Substitutions in a minibinder against a Limnobaculum peptidoglycan-binding protein

The target is a peptidoglycan-binding protein from Limnobaculum, possibly a single domain of it.

Target sequence: MKPYSVTFIHALDYLLRAEGGYVNDPADRGGETKYGISKRAYPHLNIAALTEEQATDIYYRDYWLKAKCDQLPPGISLMVFDGIVQHGSTTAIQQLQRAPGVTDDGIIGQRTLISANTTMVSVRFICQRILTQRSRTYARIVANNPSQAKFISGWFNRLDSLMLAVEEVVG

Starting binder: RTIAEFQELVDDEGIDLSSLTLDENIELFTSFFEGTDPDDVDMGDIAEFIFSYIPDIEIAIALLHFLFLYFIRRRRRRRQ

Predicted starting complex, target first:
């Protein structure tokens, strides 16, 4: 019996399409990667033999639950989940916190959870503000290292796909 | 219509995007893409173009944000 919520499965289906399958790219700092799970993050894991079921459990345990995505409104949980994968936990949680205007300490605590669940504006509006924060993060990456400009097209196509996935759960 | 076609228009008209305000850039982009199916728009190409031609990062981000919402709203209207 699978403990996974419909909201998590929807978010994971989006994520797995975005991350692709097996890659072993020397330019990738994470090293060997499958389903977006990297050897750098899991040095004892046989990445090449990783199954989709194993990847699902890793994403659920180490990303979804660890960031308390199960306590966020649908849509916002998807934005945070994808953000953690792309930018790491601290940055993604700060992007969330800046959207409703709470202290952006990068720690998902009760103040952040309450703000996200009781906001006076729509969930869609909060997701759009997180999108702006993601865009700023990418812009800062390129400003600090212009050689990263070659990734802009892929990053923003991912954001576009992400917003389409958000519309499926908020609309 | 594609961003490559937009670039041709801008070049042919001699328009310097970096000299335009945010509102002028919004008007230029939305007018050009008004007839384009929003499902056919490549936001990655648009982003790459904007960061190449608009050096003011705050204007570039604001323009991209507006365009994301513009195409999202057009996609929603088509589904209704």
């Amino acid at each position: 019996m699978k403990p996974y919520s419909v909201t998590f499965i929807h978010a994971l289906d989006y994520l797995l399409r975005a991350e692709g399958g097996y890659v072993n790219d020397p330019a990738d700092r994470g090293g060997e990667t499958k389903y977006g799970i990297s050897k750098r993050a899991y040095p004892h894991l046989n990445i090449a033999a990783l199954t989709e079921e194993q990847a699902t459990d890793i994403y659920y345990r180490d990303y979804w639950l660890k960031a308390k995505c199960d306590q966020l409104p649908p849509g916002i949980s998807l934005m945070v989940f994808d953000g953690i994968v792309q930018h790491g936990s601290t940055t993604a949680i700060q992007q969330l916190q800046r959207a409703p205007g709470v202290t952006d300490d990068g720690i998902i605590g009760q103040r952040t959870l309450i703000s996200a669940n009781t906001t006076m504006v729509s969930v869609r509006f909060i997701c759009q503000r997180i999108l702006t924060q993601r865009s700023r993060t990418y812009a800062r990456i390129v400003a600090n290292n212009p050689s990263q400009a070659k990734f802009i097209s892929g990053w923003f196509n991912r954001l576009d796909s992400l917003m389409l996935a958000v519309e499926e759960v908020v609309g | 219509r594609t961003i490559a076609e937009f670039q041709e228009l801008v070049d042919d008209e001699g328009i310097d995007l970096s000299s335009l305000t945010l509102d002028e850039n919004i008007e230029l982009f939305t007018s050009f893409f008004e007839g384009t199916d929003p499902d056919d728009v490549d936001m990655g190409d648009i982003a790459e173009f904007i960061f190449s031609y608009i050096p003011d990062i705050e204007i570039a981000i604001a323009l991209l944000h507006f365009l994301f919402l513009y195409f999202i709203r057009r996609r929603r209207r088509r589904r209704q």

All structures and binding effects described here are computed, not measured.

1. What does F68Y+R76N do in the binder's fourth helix? Result: The predicted effect is strongly negative, and no reliable pose emerges. In the incumbent, Phe68 rests against the target's Leu131, Phe156, Leu159 and Asp160, while Arg76 forms a salt bridge with target Glu167. Tyrosine may bring a hydroxyl into a largely nonpolar patch, and asparagine cannot supply the charge, but either could be responsible.

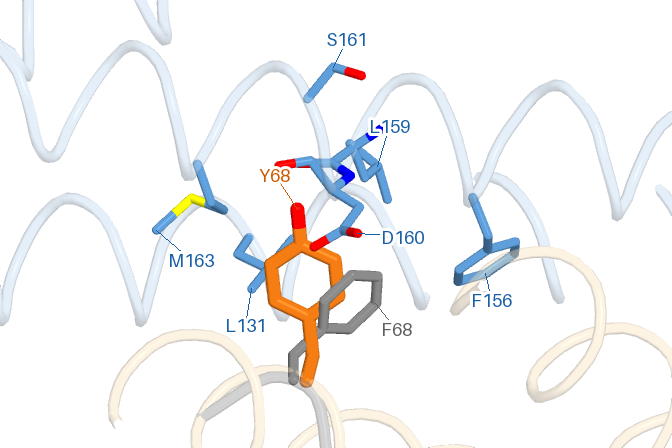
F68Y laid onto the earlier pose near target Leu131, Phe156, Leu159 and Asp160, with the old side chain gray, the new one orange and target residues blue. Here and below, any dashes link polar atoms that lie close in one sampled model; the text follows the consensus of the predictions, so the two can differ.

2. How does M43Y+L69E, in the third and fourth helices, compare? Result: It underperforms by a wide margin in silico. Tyr43 keeps methionine's contact with target Asp160 and adds a backbone hydrogen bond to target Asn157. Glu69 hydrogen-bonds to target Gln128, where leucine had packed, and binder His65 gains contact with target Leu131. These contacts do not explain the decline, though new hydrogen bonds need not repay the cost of shedding water.

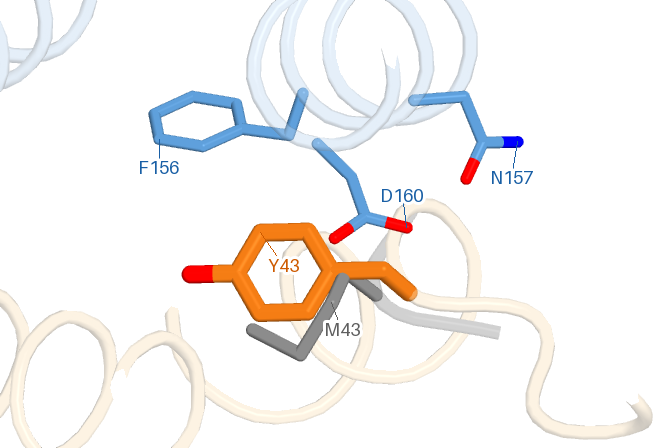
M43Y beside target Phe156, Asn157 and Asp160.

3. What follows from G44E+L69Y, in the same two helices? Result: Predicted binding is much weaker, with no dependable placement of the binder. The incumbent's Gly44 makes a backbone hydrogen bond to target Asn157, and its Leu69 lies against target Gln128. Glycine allows a very close approach that glutamate might obstruct, although the bulkier Tyr69 could also contribute.

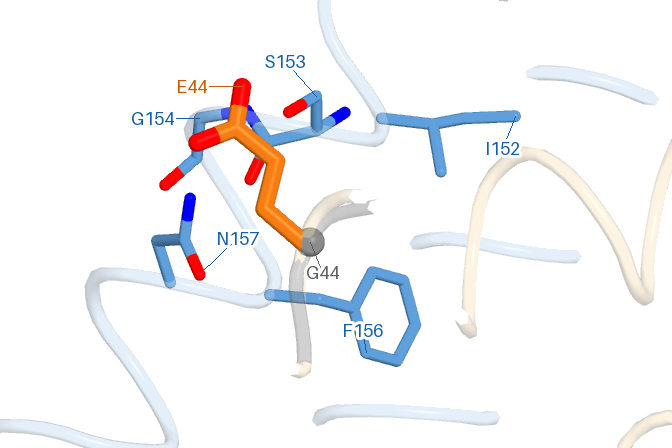
G44E superimposed on the earlier pose, near target Ser153, Phe156 and Asn157.

4. And L64R+L69F, both in the fourth helix? Result: The variant is inferior by the score. Arg64 retains leucine's contact with target Phe156 and adds a salt bridge to target Asp160, while Phe69 extends beyond target Gln128 to Met163. Binder residues 61 and 68 also shift their packing. However, binder Asp42 loses its hydrogen bond to target Asn157, and binder Met43 leaves Asp160. The gains may come at the expense of this neighbouring region.

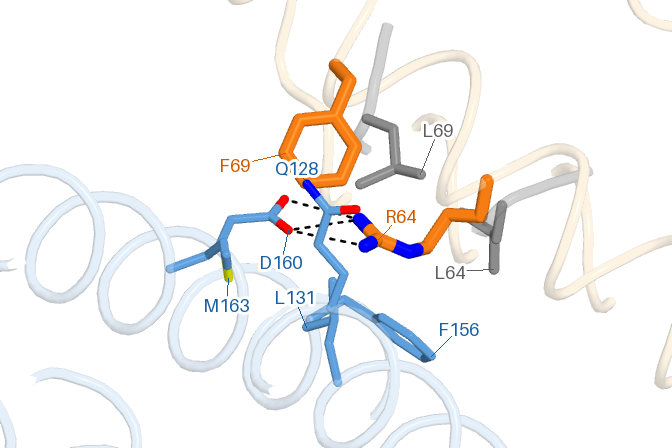
L64R and L69F with target Gln128, Phe156, Asp160 and Met163.

5. What happens to the third helix's fit with G44L+F51L? Result: The modelled interaction gets far weaker, and the pose becomes uncertain. Leu44 adds bulk where the binder's backbone meets target Asn157. Leu51 replaces a ring that spans the target's Ala139, Ile152 and Phe156. Crowding at one site and underfilling at the other are both plausible.

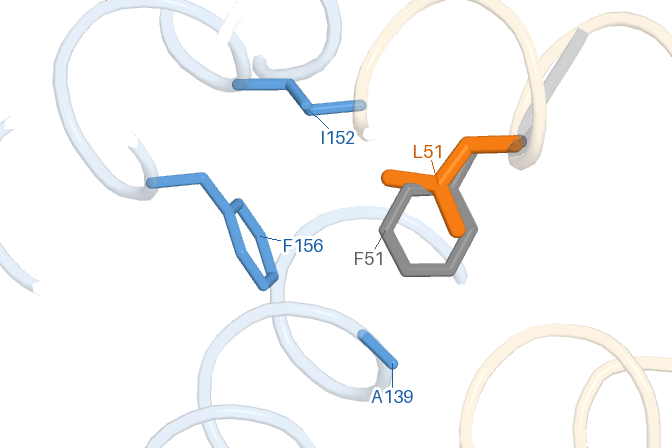
F51L placed on the earlier pose, against target Ala139, Ile152 and Phe156.

6. Where does E48A+H65N, in the third and fourth helices, leave the design? Result: The predicted effect is positive, and this variant becomes the incumbent. Glu48 only grazed target Ile152 and Ser153, and alanine still brushes Ile152. His65 hydrogen-bonded to target Thr132, whereas Asn65 bonds to both Thr132 and Ser135 and also packs against Thr132. A compact amide that can donate and accept hydrogen bonds seems suited to these two hydroxyls, though Ala48 may share the credit.

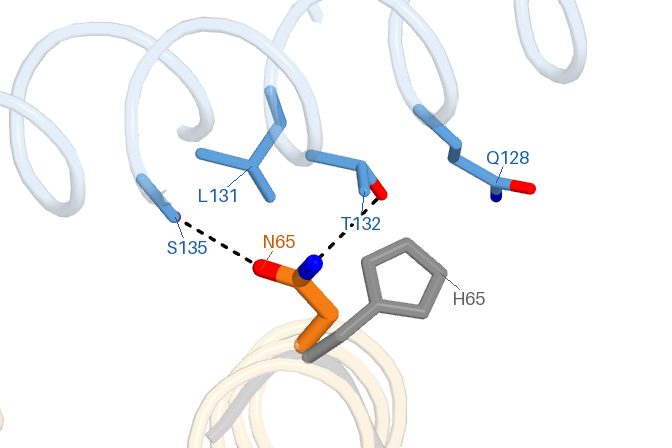
H65N near target Leu131, Thr132 and Ser135.

7. What comes of I61V+I72L in the fourth helix? Result: It outperforms the incumbent in silico, and both substitutions are carried forward. Ile61 touched target Arg136 and Ala139, while the shorter valine settles against target Ser135. Leu72 keeps isoleucine's contacts with target Met163 and Glu167 and adds Leu164. Leucine's different branching may fit this patch better, and it generally favors helices, but the two contributions cannot be separated.

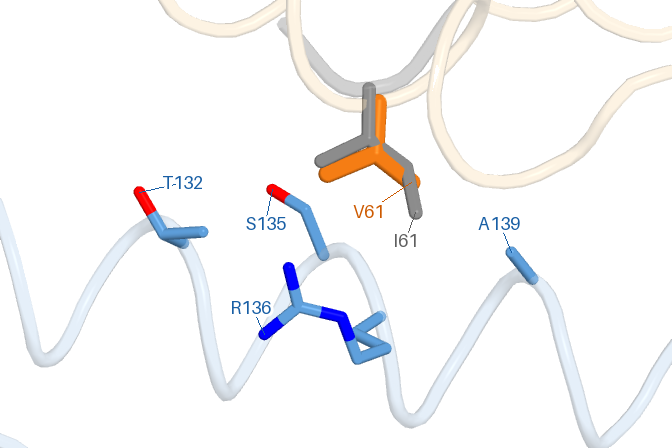
I61V beside target Ser135, Arg136 and Ala139.

8. How do two tyrosines, G44Y+V61Y, fare? Result: The variant is far inferior by the score and yields no trustworthy pose. Large rings replace the glycine next to target Asn157 and the valine against target Ser135. Both sites may lack the room, and this is another Gly44 replacement accompanied by an unresolved complex.

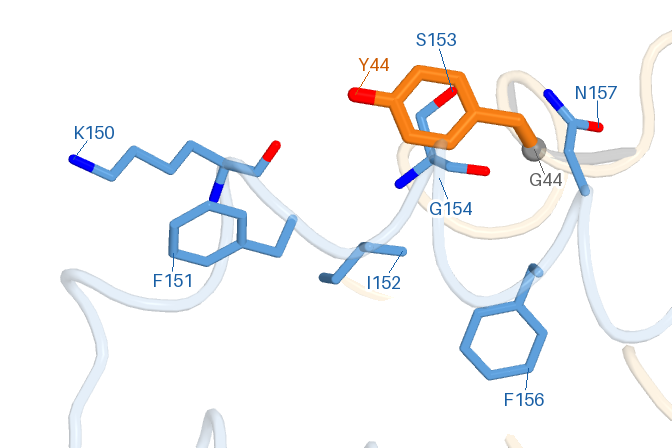
G44Y overlaid on the earlier pose, among target Ile152, Ser153, Phe156 and Asn157.

9. What about M43Y+V61I, in the third and fourth helices? Result: Predicted binding is much weaker. Tyr43 still contacts target Asp160, Ile61 moves from target Ser135 to Arg136 and Ala139, and binder Arg75 gains contact with target Leu164. Nothing here clearly accounts for so large a drop. Tyr43 also appeared in variant 2, which makes it a suspect without isolating it.

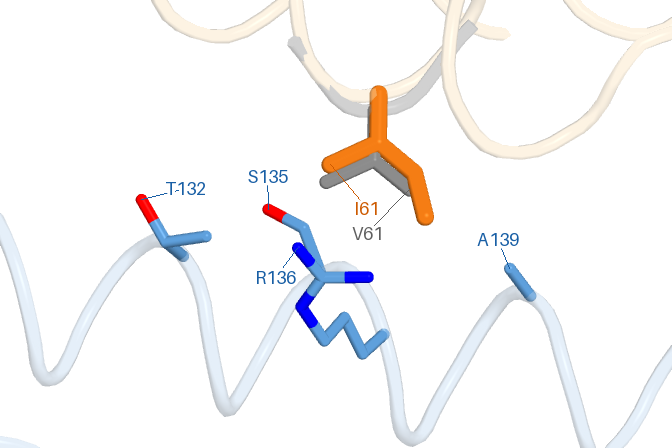
V61I with target Ser135, Arg136 and Ala139.

10. What is the effect of V61F+N65H along the fourth helix? Result: The modelled interaction gets markedly weaker. Phe61 contacts target Ala139 instead of Ser135, and His65 keeps the hydrogen bond to target Thr132 but not the one to Ser135. Despite new packing by binder Phe68 and Arg76, binder Phe51 leaves target Ala139 and Phe156, and binder Asp42 loses its bond to target Asn157. The added ring may be displacing the third helix.

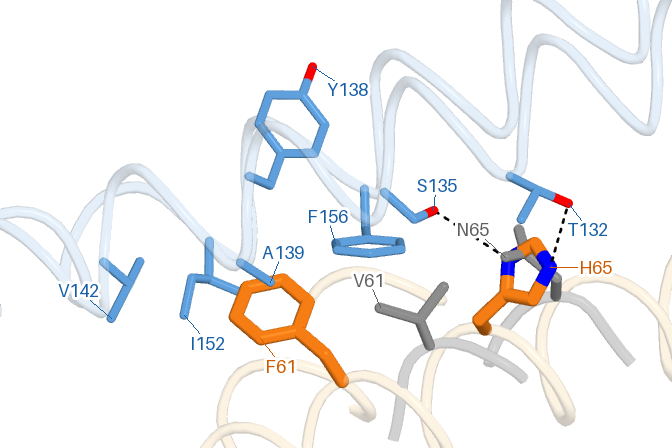
V61F and N65H near target Thr132, Ser135, Ala139 and Phe156.

11. How does the design respond to P55K+F68M, in a loop and the fourth helix? Result: The variant is superior by the score and takes over as the incumbent. Neither proline nor lysine at 55 makes lasting contact with the target. Met68 keeps the target's Leu131, Leu159 and Asp160 but gives up Phe156. Binder Val61 gains target Arg136, while binder Asn65 stops packing on target Thr132 yet keeps its hydrogen bonds. Flexible methionine may fit more comfortably than a ring, or Lys55 may act indirectly through the loop or overall charge.

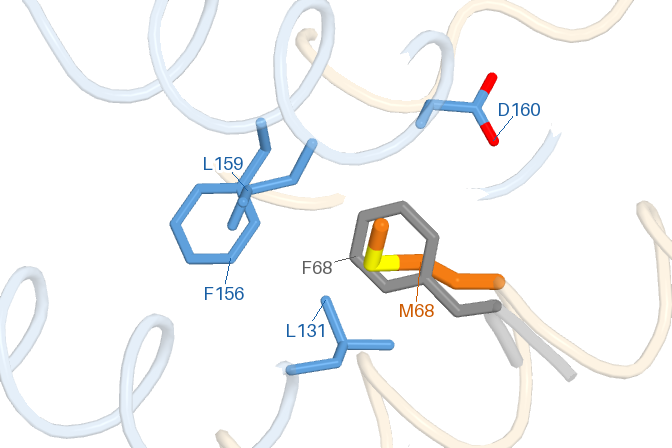
F68M among target Leu131, Phe156, Leu159 and Asp160.

12. What do N65R+L72F bring to the fourth helix? Result: The predicted effect is negative. Arg65 merely packs against target Thr132, giving up asparagine's hydrogen bonds to Thr132 and Ser135 and its contact with Leu131. Phe72 touches the same target residues as leucine, and binder Met68 gains target Met163. The lost hydrogen bonds offer the readiest explanation, although the larger ring may also matter.

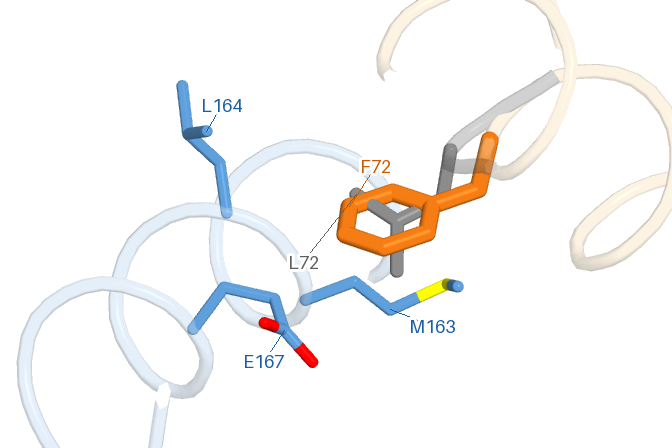
L72F against target Met163, Leu164 and Glu167.

13. How does G44R+R75F, in the third and fourth helices, turn out? Result: It underperforms heavily in silico, and the binder cannot be placed with confidence. Phe75 cannot reproduce the salt bridge from Arg75 to target Asp160, and Arg44 puts a long side chain beside target Asn157. Acidic, aliphatic, aromatic and basic replacements for Gly44 have now all coincided with an uncertain pose. That suggests a lack of space, though each came with a second substitution.

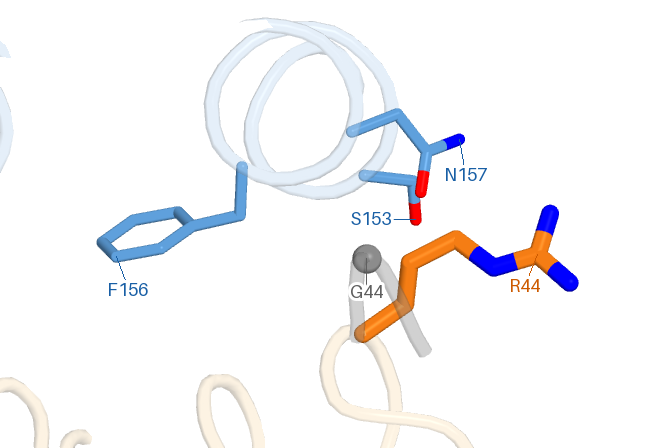
G44R near target Ser153, Phe156 and Asn157.

14. What happens with I57A+E58D, early in the fourth helix? Result: Predicted binding is essentially unchanged, so the incumbent stays. Ile57 touched target Ala139, and Glu58 formed salt bridges with target Arg136 and Arg140. Neither shorter replacement holds a steady contact. These interactions apparently contribute little, perhaps because exposed charge pairs compete with water.

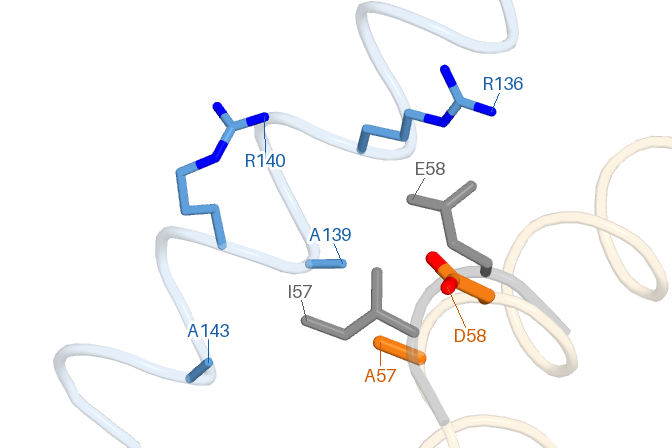
I57A and E58D with target Arg136, Ala139 and Arg140.

15. And D42N+L64V, in a loop and the fourth helix? Result: The predicted effect is about neutral, and neither substitution is kept. Asn42 preserves the hydrogen bond to target Asn157, suggesting that aspartate's charge is dispensable. Val64 still meets target Phe156, as leucine did. Binder Asp45 gains a hydrogen bond to target Ser153 and binder Ala48 packs against target Ile152, without evident benefit.

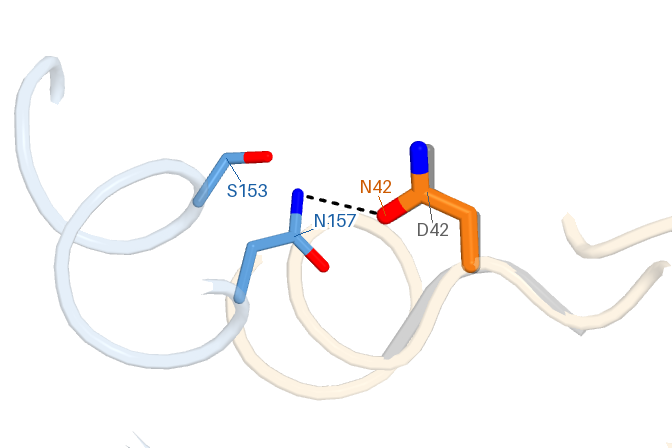
D42N beside target Ser153 and Asn157.

16. What does V61I+L72I do in the fourth helix of the present incumbent? Result: The two are roughly level by the score, and the incumbent remains. Ile61 adds target Ala139 to valine's contacts, while Ile72 loses target Glu167. Binder Ile57 leaves Ala139, and binder Arg76 moves away from the like-charged target Arg124. This reverses variant 7 at no clear cost, so that gain may depend on the surrounding sequence. It also strengthens the suspicion of Tyr43 in variant 9.

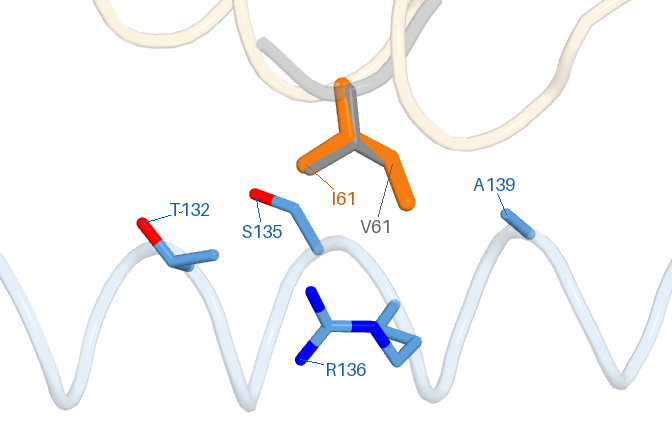
V61I near target Thr132, Ser135, Arg136 and Ala139.

The best design overall is variant 11, carrying E48A+P55K+I61V+H65N+F68M+I72L. It is far superior to the start by the score, and its interface is predicted with confidence.

Final binder: RTIAEFQELVDDEGIDLSSLTLDENIELFTSFFEGTDPDDVDMGDIAAFIFSYIKDIEIAVALLNFLMLYFLRRRRRRRQ

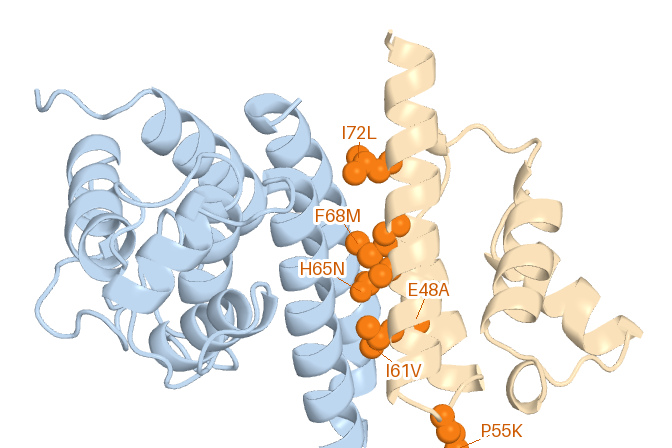
The final complex, with the target pale blue, the binder pale orange and side chains that differ from the start as orange spheres.

What does this target want from a binder? The predictions favor nonpolar side chains of moderate size along the fourth helix: methionine at 68 against target Leu131 and Leu159, leucine or isoleucine at 72 against target Met163 and Leu164, valine or isoleucine at 61 near target Ser135 and Arg136, and leucine or valine at 64 against target Phe156. Among them, asparagine at 65 suits the hydroxyls of target Thr132 and Ser135.

Around the third helix, they favor glycine at 44 and a small hydrogen-bonding residue at 42, both meeting target Asn157. Binder Met43, Phe51 and Leu69 are best retained, as are Arg75 and Arg76, which pair with target Asp160 and Glu167. Binder positions 57 and 58 appear more forgiving.

The predictions argue against any of the larger residues tried at 44, rings at 43 or 61, and histidine or arginine at 65. Every substitution was tested in a pair, so these preferences are inferences, and added contacts alone are a poor guide to stronger predicted binding.